# Design review: a minibinder for an Enterococcus RCK domain protein

The target is an RCK N-terminal domain-containing protein from Enterococcus.

Target sequence: MSNYQMNENTLILVGCEGNSEKYYMEILLEADKLVFSKTDLFEEEILEKTFNQKLGKYLESSVLSMDFGTRDVHLLLIQDNDVSLKIKALYKEKLNMIVKVITTPEIEMLAIHHFGLFQKYTNQKKSNWRKPSKFLADELGMKASRIKSKQFIKATFDGDCLVTAIKPTLVKINRSIKEKMTFDWLIF

Starting binder sequence: SKEEELDQLRKILQLYKNLARMQKAKMMAQGPNGGSPEEYAYYAHIVALYYATEARIKEVEAR

Predicted starting complex, target first:
């Protein structure tokens, strides 16, 4: 889907692959940078469960078992690759749309762009290639777990500078295919 | 370029300032003797990174 569309009858479920994706999305949501707002979301928040916390089972047992009446239900998934979340067909029929927002290789690429480190990242030696979070951790003298933390993400970004960091991911001019992000589908 | 390096370093300096402030607030919220030894060591580490970055900025500015 190249353009995300919704209306006043749409209820949105936002699921994230990991906690860092959730923290980045929360910044955009709180800063009113998305094409939707808290009032469009199930329980007015991004879903707490991540892929590794059995999001699919949680959706089946606790969310999609509910009666949504005449509302259109959309599932938006923030994830680093194009892997489908497993949901049984019976529950999947309650979803009018599933949208995948891709953050390849990792959402931490946004911080690499923010700090002006993209060229250095892409120039890494193939024999010692580090993923974005590890690369950034080494550059900043911090543990990789800290790079993924809520504290780090909130210390780095507000809504305006996060939108600015997204802009380089939308431009393909003279760039190798090492990054794929589709946040433009959701940014207002 | 010099301007690009300074912009990068200033963003990193601001990051360390923000992290130090947040960590100190977290430790102080735990009372007068707030913070575990690990939390205090992390705070000290971020402060050291802040001053090292500040020194680097001054060095680049002097070129």
């Amino acid at each position: 889907m190249s353009n995300y569309q919704m209306n006043e009858n749409t209820l949105i479920l936002v699921g994230c692959e990991g906690n860092s994706e959730k923290y980045y999305m929360e910044i955009l949501l709180e800063a009113d940078k998305l094409v939707f707002s808290k009032t469009d979301l199930f329980e007015e928040e991004i879903l707490e469960k991540t892929f590794n916390q059995k999001l699919g089972k949680y959706l089946e047992s606790s969310v999609l078992s509910m009666d949504f009446g005449t509302r259109d239900v959309h599932l938006l998934l923030i994830q680093d690759n194009d892997v489908s979340l497993k949901i049984k067909a019976l529950y999947k029929e309650k979803l009018n749309m599933i949208v995948k927002v891709i953050t390849t290789p990792e959402i931490e690429m946004l911080a690499i762009h923010h700090f002006g480190l993209f060229q250095k990242y892409t120039n890494q030696k193939k024999s010692n290639w580090r993923k974005p979070s590890k690369f950034l951790a080494d550059e900043l003298g911090m543990k990789a777990s800290r790079i993924k933390s809520k504290q780090f993400i909130k210390a780095t970004f507000d809504g305006d500078c996060l939108v600015t960091a997204i802009k380089p991911t939308l431009v393909k001019i003279n760039r190798s295919i090492k990054e794929k992000m589709t946040f433009d589908w959701l940014i207002f | 370029s010099k301007e690009e390096e300074l912009d990068q370093l200033r963003k990193i300096l601001q990051l360390y300032k923000n992290l130090a402030r947040m960590q100190k607030a977290k430790m102080m919220a735990q009372g007068p003797n707030g913070g575990s030894p690990e939390e205090y060591a992390y705070y000290a580490h971020i402060v050291a990174l802040y001053y090292a970055t500040e020194a680097r900025i001054k060095e680049v500015e002097a070129r």

All structures and changes in binding described here are computed predictions, not measurements.

## H45Q

When introduced into the starting binder, H45Q is predicted to impair binding to the target. His45, on the binder's second helix, makes a hydrogen bond to the backbone of target Gly141. Glutamine can in principle donate a similar bond, but the mutant cannot be placed reliably on the target, so there are no new contacts to explain the result. The starting design remains the baseline.

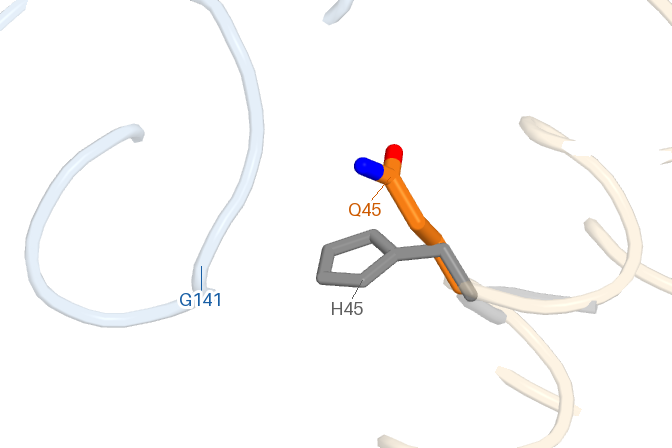
H45Q superimposed on the baseline pose near target Gly141, with the old side chain in gray, the new one in orange and the target in blue. In every panel, a dashed line is a polar contact in that particular model; the text counts only contacts that most of the models share.

## Q8D/Y42Q

With Q8D/Y42Q, the binder is expected to grip the target far worse. In the baseline, Gln8 on the binder's first helix hydrogen bonds to the backbone of target Gly116, while Tyr42 on the second helix rests against target Arg146. The mutant has no well-defined bound arrangement.

Aspartate is shorter than glutamine and lacks its side-chain donor, and glutamine offers an arginine much less flat surface than a tyrosine ring does. Either change could be responsible, and neither is kept.

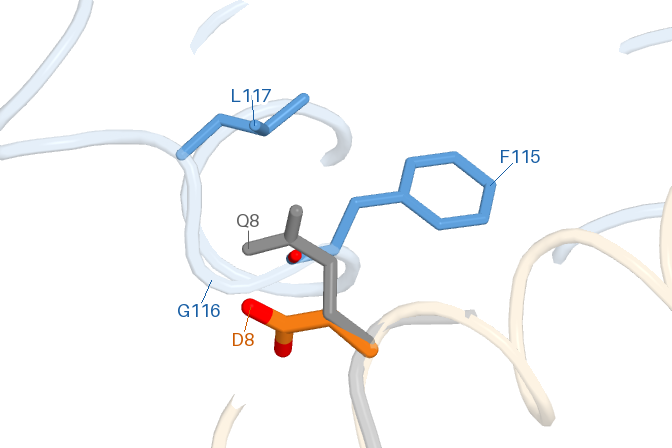
Q8D overlaid on the baseline pose, beside target Phe115, Gly116 and Leu117.

## I12M/Y42W

Predicted engagement of the target by the I12M/Y42W mutant intensifies. On the first helix, Met12 lies against target Phe115 and Leu140, just as isoleucine does. On the second, Trp42 keeps the tyrosine's contact with target Arg146, adds packing against Met142 and forms a hydrogen bond to Gln151. An indole seems suited to this spot, since it combines a broad face for the methionine and arginine with an NH for the glutamine.

Other contacts shift too. Binder Gln23 gains a hydrogen bond to target Gln151, and binder Leu49 settles against target Gly141. Meanwhile, binder Gln8 loses its bond to target Gly116, and binder Leu19 no longer touches target Met142. The new contacts make the tryptophan an appealing explanation, but neither edit is tested alone, so the gain belongs to the pair. Both enter the baseline.

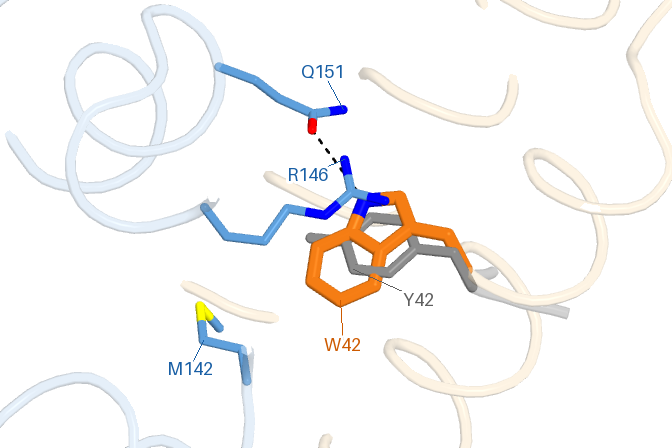
Y42W with target Met142, Arg146 and Gln151.

## L15N

Introducing L15N severely impairs modelled binding. Leu15, on the binder's first helix, sits in a largely hydrophobic patch formed by target Phe115, Leu140, Phe152, Ala155 and Thr156. With asparagine there, no dependable complex emerges.

The two side chains are similar in size, which points to polarity as the likely problem. An amide would have to give up water to enter this patch and would find few hydrogen-bond partners in return. The baseline keeps Leu15.

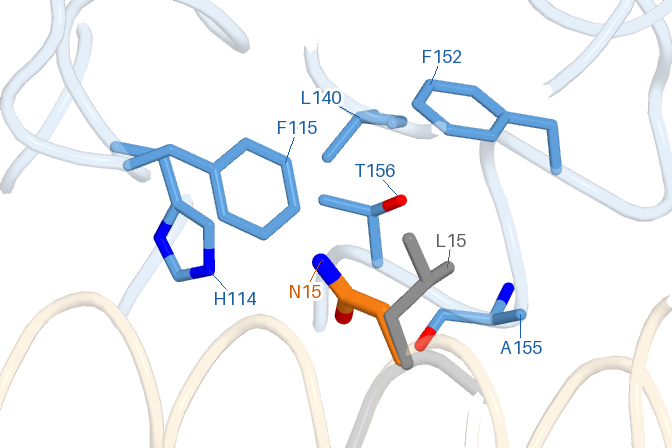
L15N placed on the baseline pose among target His114, Phe115, Leu140, Phe152, Ala155 and Thr156.

## H45Q on I12M/Y42W

With H45Q added to I12M/Y42W, the binder is predicted to grip the target better. Gln45 makes a hydrogen bond to the backbone of target Gly141, as histidine does. The only other change is that binder Gln8 gives up a bond it makes in the baseline to the backbone of target Phe115, so the contacts do not account for the gain.

The same edit is unfavorable in the starting design, which shows that its predicted effect depends on the surrounding sequence. Perhaps Trp42, about a helical turn away, steadies this region enough to accommodate a more flexible side chain, although Met12 could also contribute. The baseline becomes I12M/Y42W/H45Q.

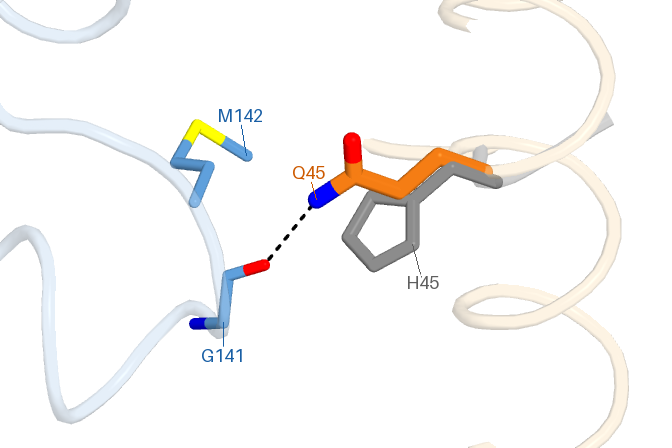
H45Q beside target Gly141 and Met142.

## L15Y

Computed engagement of the target wanes sharply in the L15Y mutant. Binder Leu15 fits among target Phe115, Leu140, Phe152 and their neighbors, whereas the tyrosine version finds no convincing position on the target. Tyrosine is longer than leucine and ends in a hydroxyl. That tip may crowd the patch, or become buried without a polar partner. The edit is dropped.

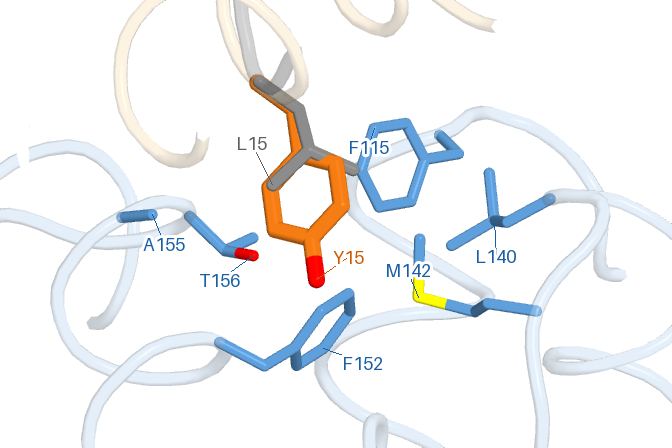
L15Y superimposed on the baseline pose, with target Phe115, Leu140, Met142, Phe152, Ala155 and Thr156.

## N18F

When introduced into the baseline, N18F is expected to impair binding greatly. Asn18, on the binder's first helix, both touches target Ala155 and hydrogen bonds to its backbone. How the mutant would sit on the target is uncertain.

Phenylalanine cannot make that bond, and its ring may be too large for a position so near the target's main chain. Added hydrophobic surface appears to be a poor exchange for a compact polar contact here, and Asn18 stays.

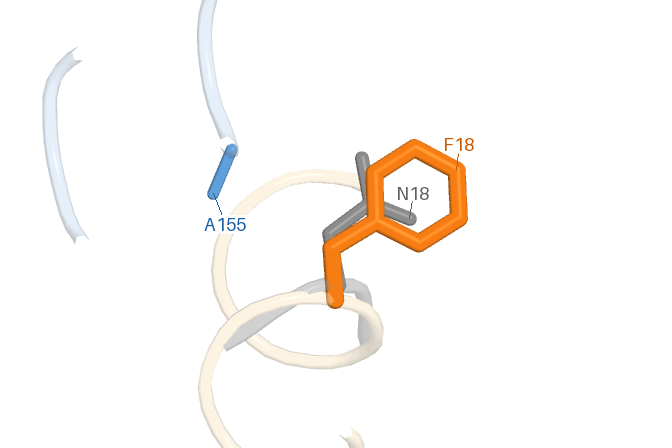
N18F next to target Ala155.

## L15P/Q23E

With L15P/Q23E, the binder's predicted grip on the target is far worse. Both edits fall on the first helix, where Leu15 fills the hydrophobic patch and Gln23 hydrogen bonds to target Gln151. The mutant yields no trustworthy interface.

Proline lacks the backbone NH that a helix needs and could distort this one while also removing leucine's packing. Glutamate replaces a neutral amide with a charged group that can accept hydrogen bonds but not donate them. Proline is the stronger suspect on chemical grounds, but the effects are not separated. Both edits are discarded.

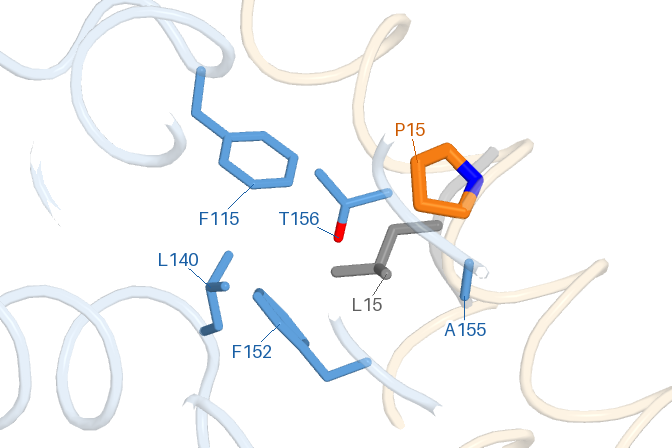
L15P overlaid on the baseline pose, facing target Phe115, Leu140, Phe152, Ala155 and Thr156.

## Y16M

Engagement of the target by the Y16M mutant is predicted to fall steeply. Tyr16, on the binder's first helix, hydrogen bonds to the backbone of target Leu140. With methionine in its place, the binder's position on the target is unresolved. Methionine keeps some hydrophobic bulk but has neither the hydroxyl nor the rigid ring that positions it, which suggests that this backbone bond matters. The baseline retains Tyr16.

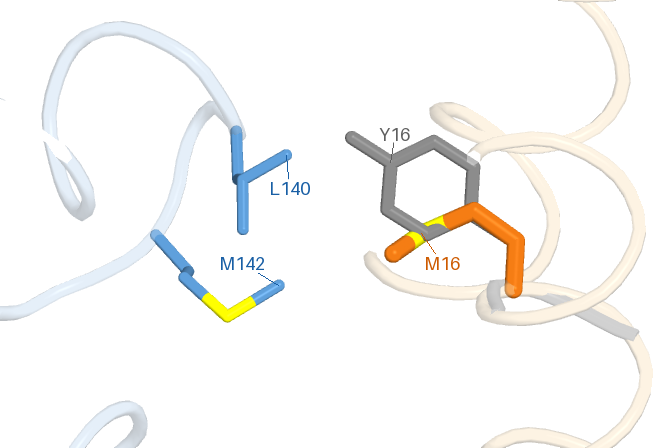
Y16M placed on the baseline pose near target Leu140 and Met142.

## Y16L/L49A

Introduced together, the Y16L/L49A edits strongly impair computed binding. In the baseline, binder Tyr16 bonds to the backbone of target Leu140, and Leu49 on the binder's second helix lies against the adjacent target Gly141. No reliable placement is found for the mutant.

Leucine at position 16 cannot supply the hydrogen bond, and alanine at 49 is probably too short to cover the glycine. The result agrees with Y16M, but it cannot show whether L49A has a cost of its own. Neither edit is carried forward.

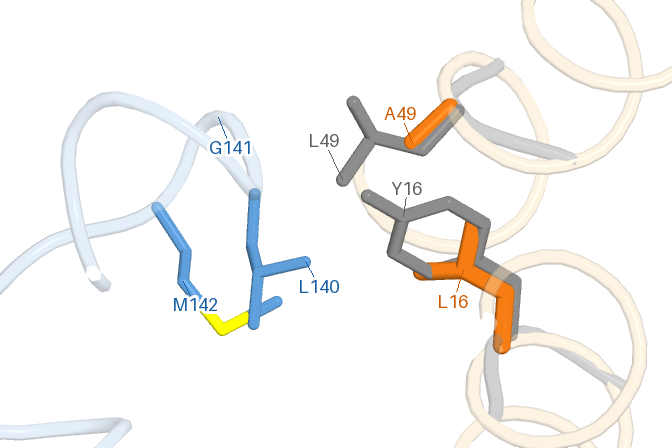
Y16L/L49A superimposed on the baseline pose, with target Leu140, Gly141 and Met142.

## Q45T

With Q45T, the binder is expected to hold the target much less well. Binder Gln45 reaches the backbone of target Gly141, while Thr45 makes no consistent contact with the target. Binder Gln8 regains its bond to the backbone of target Phe115, evidently without making up the difference.

Threonine can form hydrogen bonds, but it is probably too short to span this gap, and its branched side chain is also less favorable in a helix. Gln45 remains in the baseline.

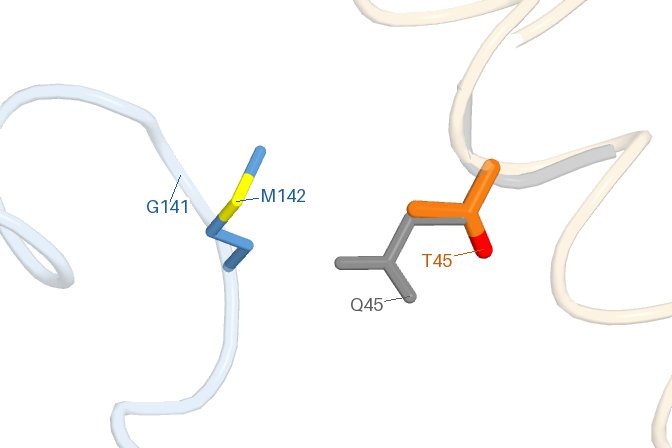
Q45T beside target Gly141 and Met142.

## Q8E/Y16N

Modelled engagement of the target by the Q8E/Y16N mutant wanes greatly. In the baseline, binder Gln8 rests against target Leu117 and binder Tyr16 bonds to the backbone of target Leu140. The mutant's contacts cannot be assigned with confidence.

Asparagine has a donor group but far less reach than tyrosine, so it probably cannot preserve that bond. Glutamate keeps the shape of Gln8 while adding a negative charge. Since losing Tyr16 is costly even alone, this pair says little about position 8. The baseline is unchanged.

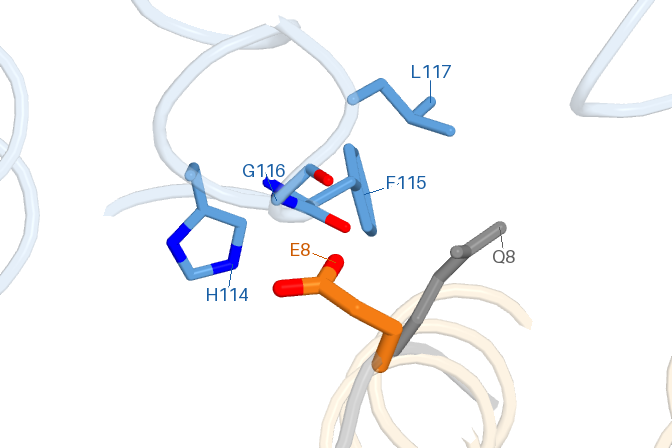
Q8E overlaid on the baseline pose, near target His114, Phe115, Gly116 and Leu117.

## K11G/L15G

When introduced into the binder, K11G/L15G is predicted to weaken binding severely. Lys11, on the first helix, lies along target His114 and Phe115 and hydrogen bonds to the His114 backbone. One turn later, binder Leu15 occupies the hydrophobic patch. With glycine at both positions, no clear binding mode remains.

The edits remove neighboring contact side chains and probably loosen the helix as well. The share due to Lys11 is unknown, and both original residues are kept.

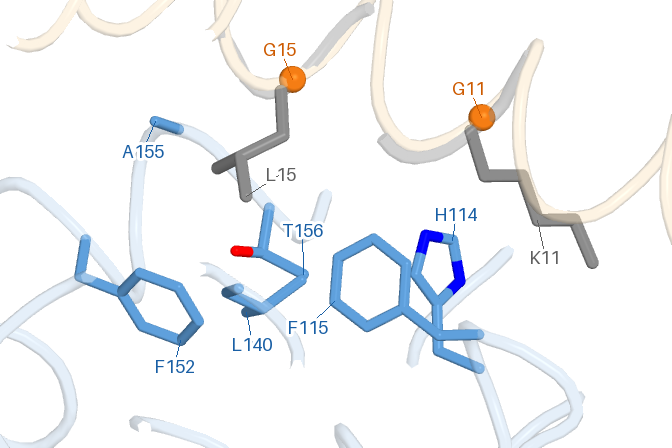
K11G/L15G placed on the baseline pose, with target His114, Phe115, Leu140, Phe152, Ala155 and Thr156.

## K26E

With K26E, the binder is predicted to grip the target better. Lys26, on the first helix, has no lasting contact with the target, whereas Glu26 forms a hydrogen bond to target Gln151.

A carboxylate is a good acceptor for a glutamine's amide, and this one joins binder Gln23 and Trp42 around the same target residue. The likely benefit is an added bond from a previously idle position, with no existing contact sacrificed. K26E joins the baseline.

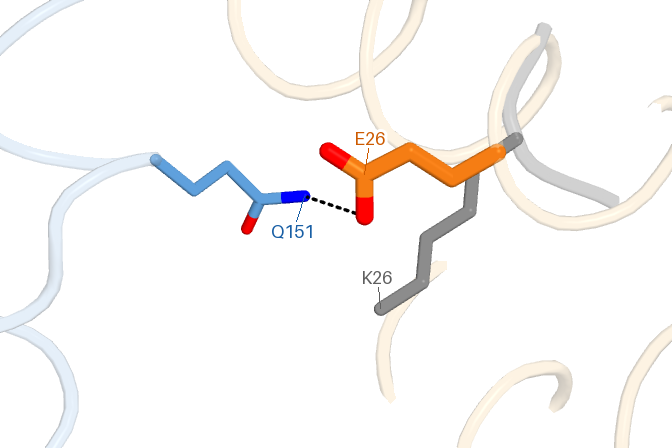
K26E next to target Gln151.

## L15F

Predicted engagement of the target by the L15F mutant persists essentially unchanged. Binder Phe15 keeps leucine's contacts with target Phe115, Leu140, Phe152, Ala155 and Thr156, and also reaches Met142. Binder Gln8 leaves target Leu117 to touch Gly116 and bond to its backbone, and binder Met22 picks up target Lys154. These additional contacts bring no clear advantage, so Leu15 stays.

The patch evidently has room for an aromatic ring. This suggests that the difficulty with L15Y lies in the added hydroxyl.

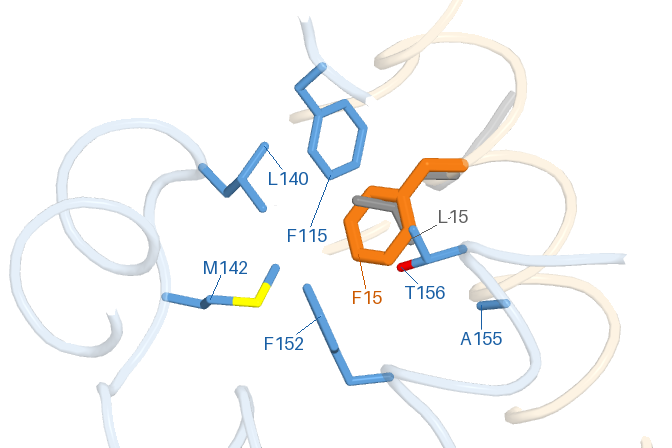
L15F among target Phe115, Leu140, Met142, Phe152, Ala155 and Thr156.

## I12M/K26E/Y42W/H45Q

The best design overall carries I12M/K26E/Y42W/H45Q. It is predicted to bind far better than the starting binder, and its interface is modelled with confidence.

Final binder sequence: SKEEELDQLRKMLQLYKNLARMQKAEMMAQGPNGGSPEEYAWYAQIVALYYATEARIKEVEAR

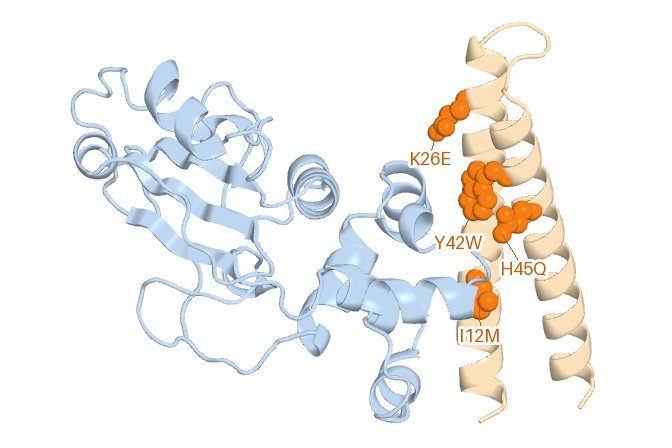
The whole complex, with the target in pale blue, the binder in pale orange and the I12M/K26E/Y42W/H45Q side chains as orange spheres.

## What this target wants from a binder

The predictions favor a nonpolar center on the binder's first helix. Position 15 takes leucine or phenylalanine against target Phe115, Leu140 and Phe152. Binder Met12 flanks it on one side, and Leu19 and Met22 on the other cover target Gln151 and Ala155.

Around that center, they favor side chains with the right reach to hydrogen bond to the target's backbone: binder Tyr16 to Leu140, Asn18 to Ala155, Gln45 to Gly141 and, less directly tested, Lys11 to His114. Glutamine is preferred to histidine at 45 only once Met12 and Trp42 are present. Target Gln151 offers a further polar anchor, met by binder Gln23, Glu26 and Trp42, whose broad ring also covers target Met142 and Arg146.

The predictions argue against polar groups at binder position 15, replacing Tyr16, a bulky ring at 18 and a short side chain at 45. Proline or glycine in the first helix's binding face and acidic residues at 8 also call for caution, although that evidence comes only from paired edits.